# Designing a helical minibinder for a DUF3301 domain

A surface that mixes nonpolar and charged side chains poses a double problem: a binder must cover the greasy parts while leaving the charges in contact with water or a suitable partner. The DUF3301 domain-containing protein from Gallaecimonas presents such a surface, with a largely hydrophobic helical stretch, a group of arginines and glutamates, and neighbouring strands and loops.

Target sequence: MSSTLLILLTALVLWGFWRLRQQEEWARVCAARLCRQQQVQLLEVALQTRRLTRQGLLHVYVMDFSLAPQDRYQAQFVMRGRQLLNVTWPVMREQAP

Starting binder, 91 residues: SEEELSEEEKEELRLLYILLNIISYVFYLDAVYRFLRYLYFYYYYYGPYGNPEYKEYFEEKFRERRIRLIIITIHFIKFQIFLRALYNRLQ

Structure prediction before any mutation:
């Protein structure tokens, strides 16, 4: 009886760990796509917070990017699983018109 | 002598040892994977094959990640030594 509970708990921990890593990979792919669409250089993606809402578990990410090596900008985007729900872009200066 | 655990309790602790060992290896391999992924991005997207203007930024981040991996490796080794010692006491 205790052995079955230990095995089930371990499987749950590993499954949860795998799900969290999968979510981070989806976020990184999404951030790369967003930066490619805006023609900016993606530098880093980090999870800011998680929110449990009536819409489900939302993951709020911050992505660091730049238009030139001296500039650093941040954008925030919200995901539910694989879906991108919202992106908040900062005011950016273009390299050239 | 010390009060001994029942054989059923010993078997449960041996199972716990195996499960903890599996969990620790999964976490450590994930850390190694994350480091290798960053190394790939450093050389493919942001280093000699990518945009060299960002080289200083990514060299700094590479140093930070390398130090973090070294620390994780030390803790993993210490944990493995602890688990082996615990398993030997259950024999």
């Amino acid at each position: 009886m205790s052995s079955t509970l230990l095995i089930l708990l371990t499987a749950l921990v590993l499954w949860g760990f795998w799900r969290l890593r999968q979510q981070e990979e989806w976020a990184r792919v999404c951030a790369a796509r967003l930066c490619r669409q805006q023609q900016v250089q993606l530098l880093e993606v980090a999870l800011q917070t998680r929110r449990l809402t009536r819409q489900g578990l939302l993951h709020v990410y911050v992505m660091d990017f730049s238009l030139a090596p001296q500039d650093r900008y941040q954008a925030q985007f919200v995901m539910r699983g694989r879906q991108l729900l919202n992106v908040t872009w900062p005011v950016m200066r273009e390299q050239a018109p | 002598s010390e009060e001994e655990l029942s054989e059923e309790e010993k078997e449960e602790l041996r199972l716990l040892y195996i499960l903890l060992n599996i969990i620790s290896y999964v976490f450590y391999l994930d850390a190694v994977y994350r480091f290798l992924r960053y190394l790939y991005f450093y050389y493919y997207y942001y280093g000699p094959y990518g945009n060299p203007e960002y080289k200083e930024y990514f060299e700094e981040k590479f140093r930070e990640r390398r130090i973090r991996l070294i620390i994780i490796t030390i803790h993993f080794i210490k944990f493995q030594i602890f688990l082996r010692a615990l398993y030997n006491r259950l024999q």

All structures and binding effects here are computed, and no binder has been made or tested. Each variant is built from the working design, the best so far, and compared with it. Replacements are always in the binder, and residues of the other chain are labelled as the target's.

## The two helices and their connecting loop

The first variant is E12L+R34E, both in binder helix 1. E12 hydrogen-bonds to target S2, while R34 lies against the like-charged target R21. The pair makes little difference in silico and is not kept. L12 packs against target S2, S3 and L6, and E34 forms salt bridges with target R21 and R28. These gains may be offset by the lost hydrogen bond and by E34's proximity to target E25.

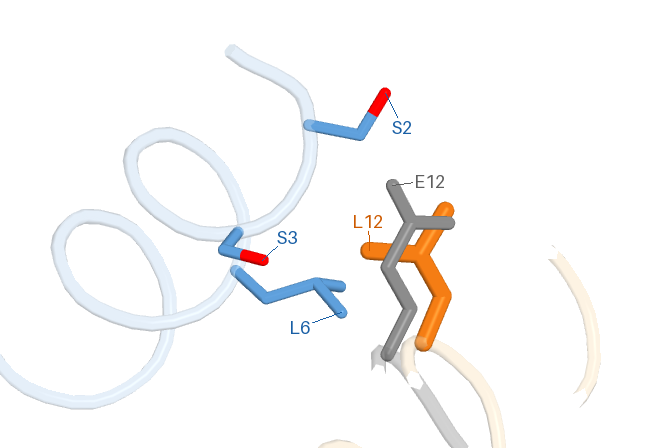
E12L beside target S2, S3 and L6, with the old side chain gray, the new one orange and target residues blue. Dashes in these pictures mark polar contacts in a single prediction; the text counts only contacts that most of the models share.

F27Q+Y57S changes an aromatic residue in each helix: F27 rests on target F17, and Y57 on target L43. The variant is a much poorer predicted binder. No reliable bound arrangement emerges, plausibly because smaller polar side chains cannot cover these hydrophobic partners.

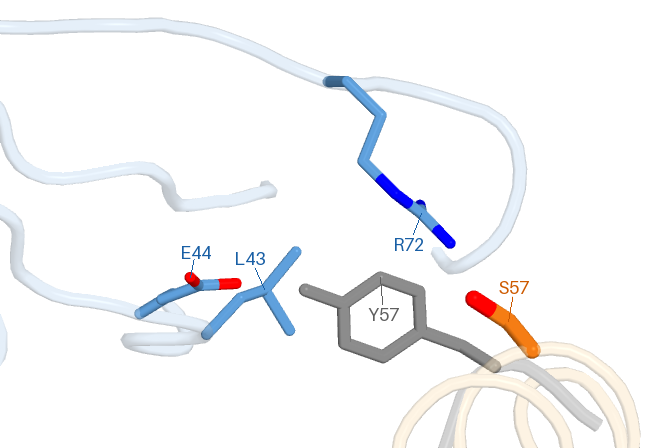
Y57S, overlaid on the earlier design's pose, with target L43, E44 and R72.

Next comes R34E+F41K+Y45F+E53D. R34 faces target R21, F41 and Y45 in helix 1 have no consistent target contact, and E53 in helix 2 touches target P69. This variant outperforms the starting binder in silico and becomes the working design. E34 pairs with target R21 and R28, K41 grazes target L43 and E44, F45 brushes target Q41, and D53 stays on P69. Better charge matching is a reasonable explanation, although R34E brought no net gain alongside E12L and no replacement is isolated here.

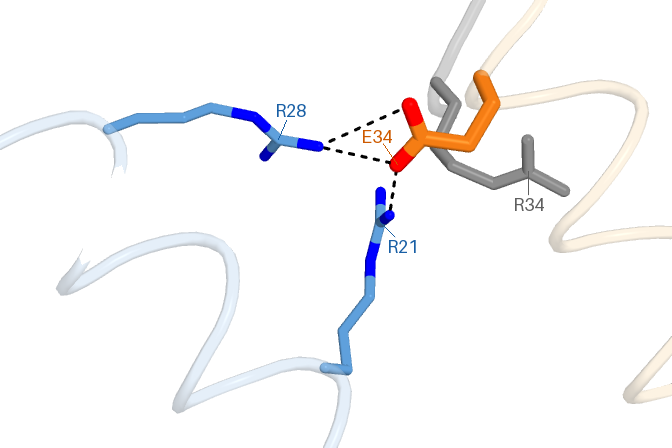
R34E with target R21 and R28.

In S24G+P52D, the original residues, in helix 1 and helix 2 respectively, make no lasting contact with the target. The pair is predicted to be tolerated, without benefit, and the working design stays. Neither new residue engages the target, which probably explains the indifference.

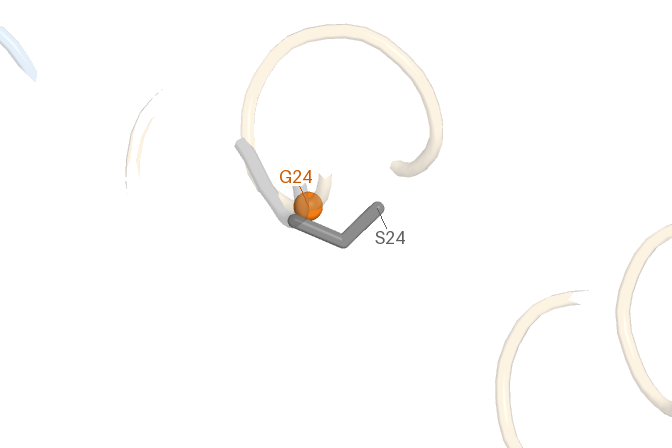
S24G, with no target residue near enough to draw.

N51S+R65K alters N51, a loop residue without a steady partner, and R65 in helix 2, which forms a salt bridge with target E44. Predicted binding is about the same, so neither is adopted. S51 also lacks a partner, while K65 preserves the bridge, suggesting that either positive side chain can serve.

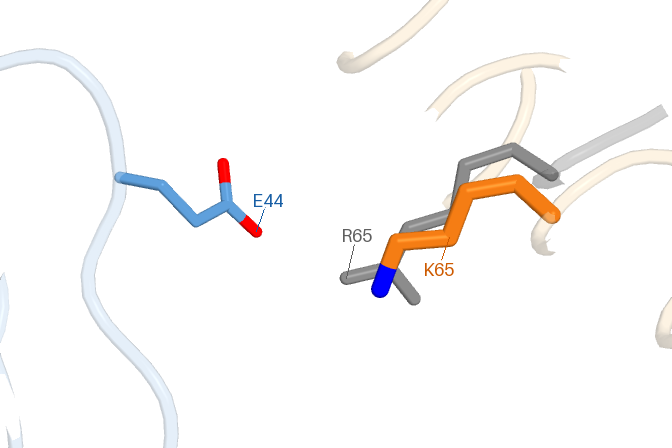
R65K with target E44.

E2P+A85I involves the binder's N-terminal loop and the far end of helix 2, neither residue being in regular contact with the target. The variant performs much like the working design in silico and is set aside. P2 and I85 likewise stay out of the interface.

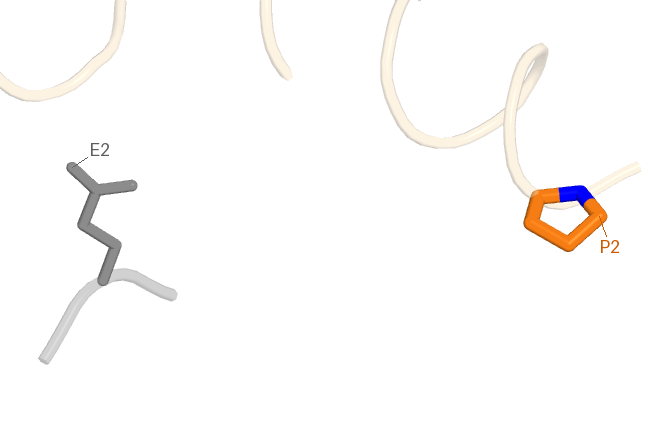
E2P, with the old binder overlaid on the new pose and no target residue close enough to show.

## The charged patch and the flanking aromatics

R37L+Y38M+K41R+K61L changes a polar cluster. In helix 1, R37 lies against the like-charged target R28, Y38 hydrogen-bonds to target E44, and K41 lightly touches target L43 and E44. K61, in helix 2, skims target E44 and D64. The combination is predicted to be severely damaging, and the complex cannot be modelled with confidence. Removing a hydrogen-bond donor and a positive charge near E44 may outweigh any relief of repulsion at R28.

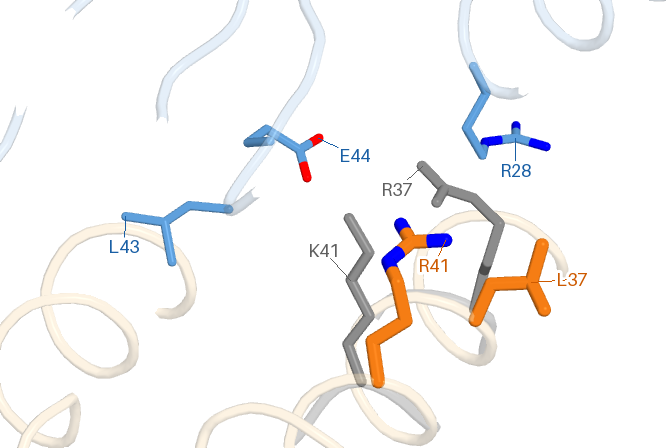
K41R and R37L with target R28, L43 and E44.

In F27V+D30L+Y38H+D53F, F27 and D30 both contact target F17, and D30 also forms a salt bridge with target R21. Y38 bonds to target E44, and D53 touches target P69. The variant underperforms by a wide margin in silico, with no dependable pose. Leucine cannot supply the salt bridge and valine offers less surface than phenylalanine, but either loss is only a candidate cause.

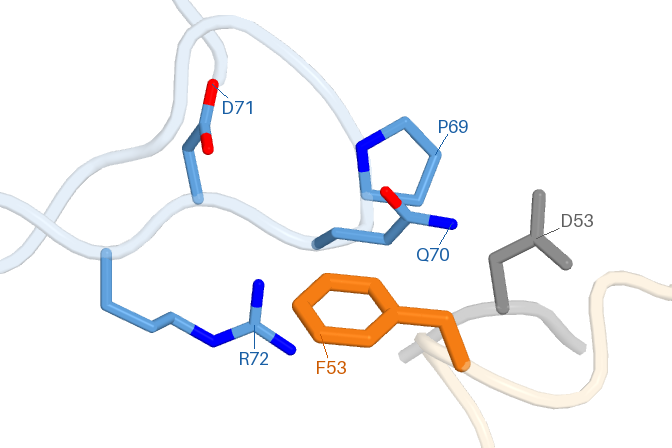
D53F, overlaid on the earlier design's pose, with target P69, Q70, D71 and R72.

L19M+F27Y+Y57H+R65E spans both helices. L19 packs against target L6, I7 and T10, and F27 against target F17. Y57 contacts target L43 and R72 and hydrogen-bonds to target E44 and D64, while R65 pairs with E44. A far poorer predicted binder results, and its placement is uncertain. E65 would put a negative charge beside E44, and histidine probably cannot reproduce tyrosine's reach.

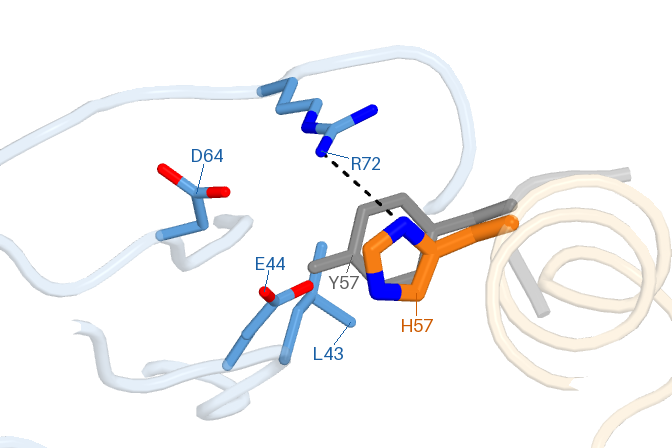
Y57H with target L43, E44, D64 and R72.

E8D+I23M+F27W+D53E keeps the chemical class of each residue. E8 barely reaches target M1, I23 sits on target T10, F27 on target F17, and D53 on target P69. The set is predicted to be highly damaging, leaving no credible pose to inspect. Since the starting binder accommodates E53, a shape mismatch from flexible M23 or bulky W27 seems more likely.

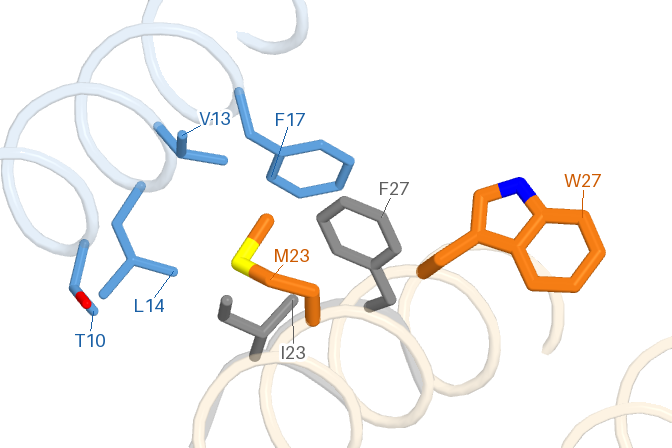
I23M and F27W with target T10, V13, L14 and F17.

## Along the target helix and across to the strands

E12L+Y46V changes two residues of helix 1. E12 touches target M1 and hydrogen-bonds to target S2, whereas Y46 has no stable target contact. This is a far better predicted binder, and it becomes the working design, retaining R34E+F41K+Y45F+E53D.

L12 now packs against target S2, S3 and L6, and V46 remains out of contact. Elsewhere, F45 settles onto target Q41 and L43 and N51 onto target P69, while E34 loses its bridge to target R28. Leucine plausibly suits the nonpolar surface of L6, but it made the same contacts in the first variant without a net gain. The benefit may therefore depend on V46 or on the replacements already present.

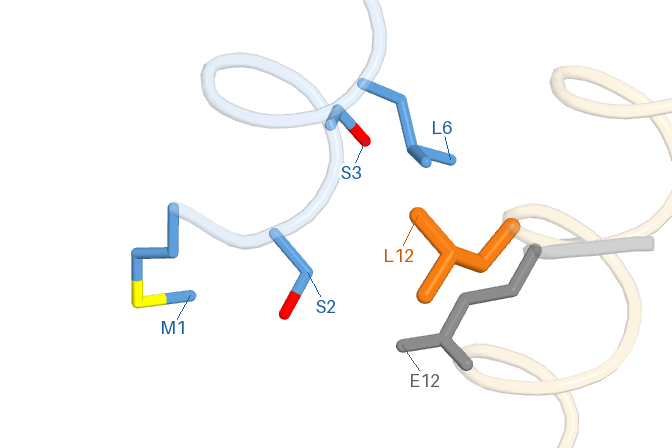
E12L with target M1, S2, S3 and L6.

F27Y+F58W enlarges F27, which lies on target F17, and F58 in helix 2, which lies on target L43. In silico the variant falls far short of the working design. The binder shifts, both new rings only graze their partners, and L12 leaves target S2, S3 and L6. K61 gains a salt bridge to target E44, but the larger rings apparently disturb more than this repays.

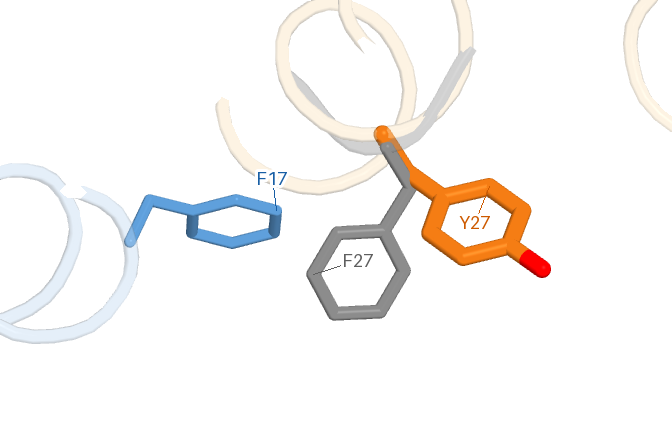
F27Y with target F17, the old binder overlaid on the new pose.

In D53G+R65K, D53 packs on target P69 and makes a backbone hydrogen bond with target R72, and R65 pairs with target E44. The replacements are predicted to be tolerated but offer no advantage and are not kept. G53 retains the backbone bond and K65 the salt bridge, although the packing at position 53 and Y54's hydrogen bond to target S66 disappear. Those two interactions seem dispensable here.

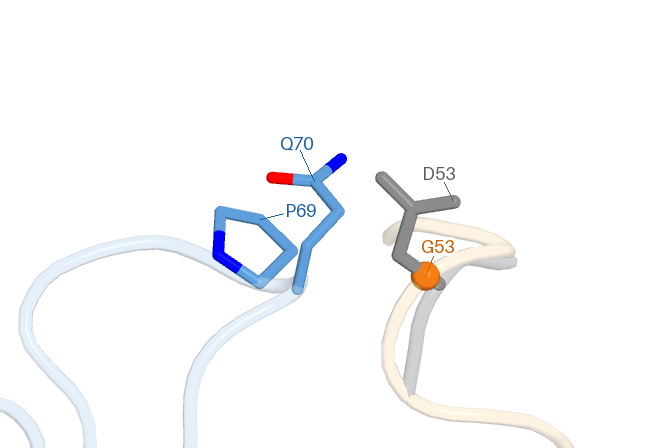
D53G with target P69 and Q70.

I23V+E34S+N51S+Y54Q shrinks four side chains. I23 contacts target T10 and V13, E34 pairs with target R21, and N51 touches target P69. Y54 packs on target L43 and P69 and bonds to target S66. The variant badly underperforms in silico and yields no trustworthy pose. Losing nonpolar surface and a salt bridge together is a likely cause. N51S was tolerated earlier, but N51 then had no steady partner.

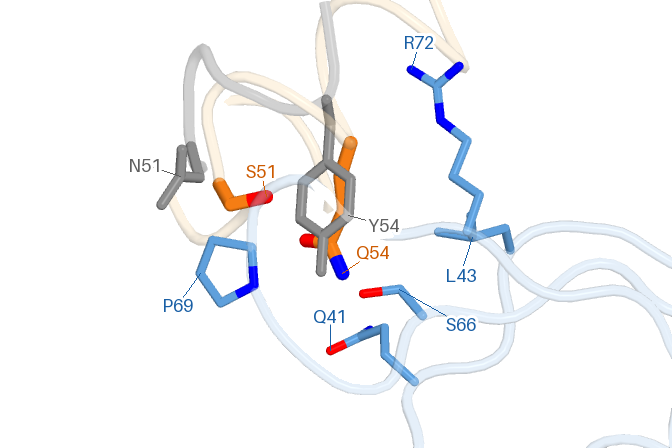
Y54Q and N51S with target Q41, L43, S66, P69 and R72.

L15Q+F58M replaces L15, which touches target S3 from helix 1, and F58, which rests on target L43. The predicted damage is large. Q15 still touches S3, but M58 loses hold of L43, L12 leaves target S3 and L6, and L16 also leaves L6. Although Y54 gains contact with target Q41, hydrophobic packing appears to loosen at both ends of the site.

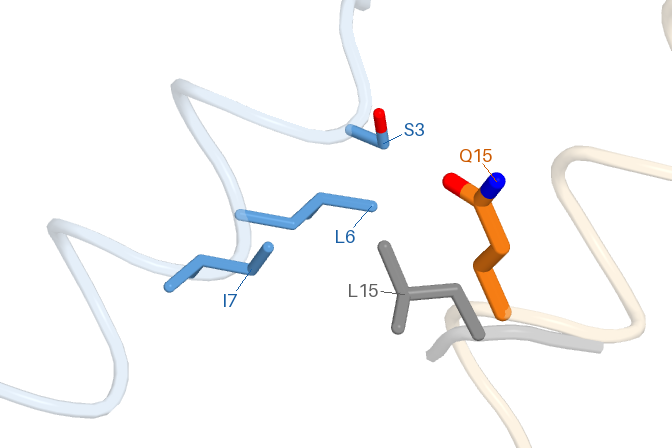
L15Q with target S3, L6 and I7.

In L15Q+I23H+D30F+D53F, L15 contacts target S3, and I23 target T10 and V13. D30 lies on target F17 and pairs with target R21, while D53 meets target P69 and R72. This variant is a much poorer predicted binder. Q15 hydrogen-bonds to S3 and touches target L6, H23 additionally reaches target L14, and F53 reaches target Q70. However, F30 keeps the packing without the salt bridge, L19 leaves target I7, and V26 leaves L14 and F17. The new contacts may come at the expense of seating helix 1 closely.

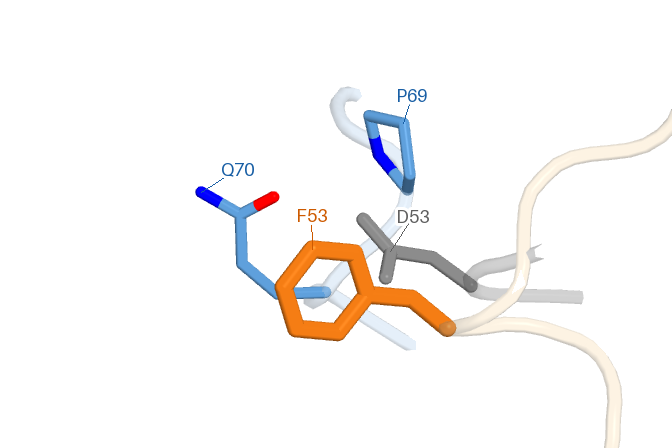
D53F with target P69 and Q70.

V26T+E34S+F45Y+Y54F adds or removes a hydroxyl at each position. V26 packs on target L14 and F17, E34 pairs with target R21, and F45 covers target Q41 and L43. Y54 contacts L43 and target P69 and bonds to target S66. The combination is predicted to be very damaging. T26 loses L14, S34 scarcely reaches R21, and Y45 only brushes Q41. F54 packs broadly without the hydrogen bond. L12 loses its contacts as L15, I18 and L19 find new ones, suggesting that helix 1 slips into a less favorable position.

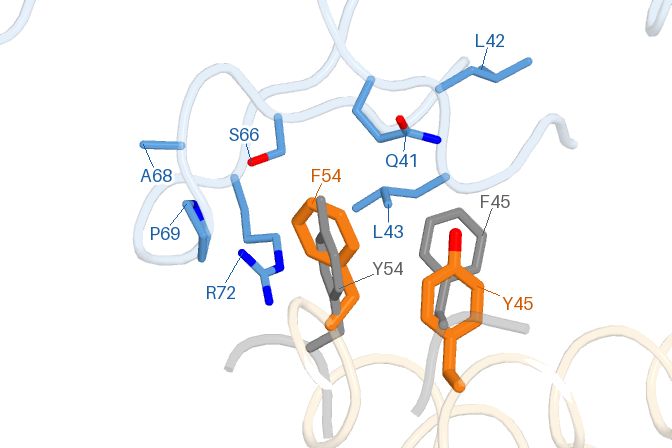
Y54F and F45Y with target Q41, L42, L43, S66, A68, P69 and R72.

F27A+D53Y changes F27, against target F17, and D53, against target P69 and R72. The pair underperforms heavily in silico. A27 still touches F17, and Y53 keeps the earlier contacts and adds target Q70. Yet V26 and D30 both lose F17, and L12 loses target S3. The phenyl ring may help position its neighbours, though a disturbance from Y53 cannot be excluded.

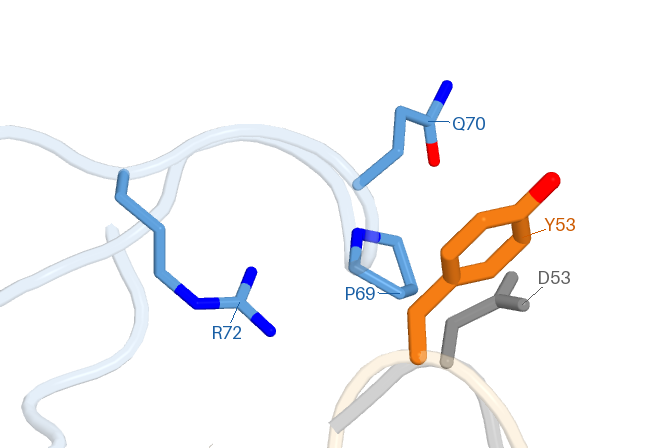
D53Y with target P69, Q70 and R72.

## What this target asks of a binder

The best design carries E12L+R34E+F41K+Y45F+Y46V+E53D. It is a far better predicted binder than the starting sequence, and its interface is modelled with confidence.

Final sequence: SEEELSEEEKELLRLLYILLNIISYVFYLDAVYEFLRYLYKYYYFVGPYGNPDYKEYFEEKFRERRIRLIIITIHFIKFQIFLRALYNRLQ

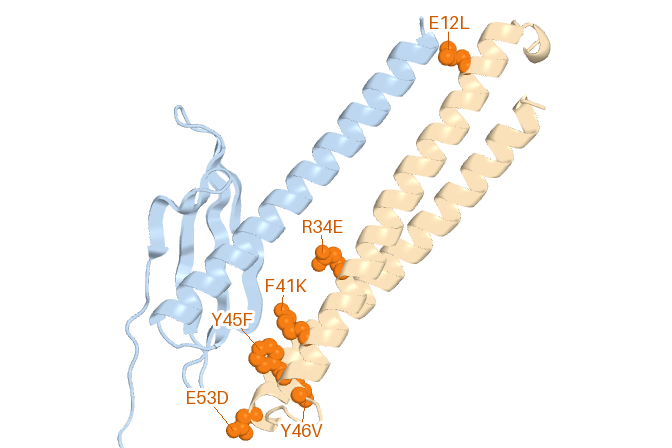
The whole final complex, with the target pale blue, the binder pale orange and side chains that differ from the start as orange spheres.

The predictions favor a continuous hydrophobic stripe on binder helix 1: leucines at 12, 15, 16 and 19, followed by I23, V26 and F27, covering the target from S2 to F17. Every variant that replaces F27 fares much worse, whether the substitute is smaller, larger or more polar, although each also changes something else.

Beyond this stripe, the models favor complementary charges: acidic residues at binder positions 30 and 34 for target R21, and basic ones at 41 and 65 for target E44. Either arginine or lysine serves at 65. Binder F45, Y54, Y57 and F58 gather around target L43, with Y57 also hydrogen-bonding to target D64.

Binder positions 2, 24, 52 and 85 tolerate the replacements tried, and position 53 accepts glycine. The predictions argue against polar residues in the hydrophobic stripe, removal of the salt bridges, and resizing of the interface aromatics. Because the replacements come in groups, these preferences are firmer for each patch than for any single residue.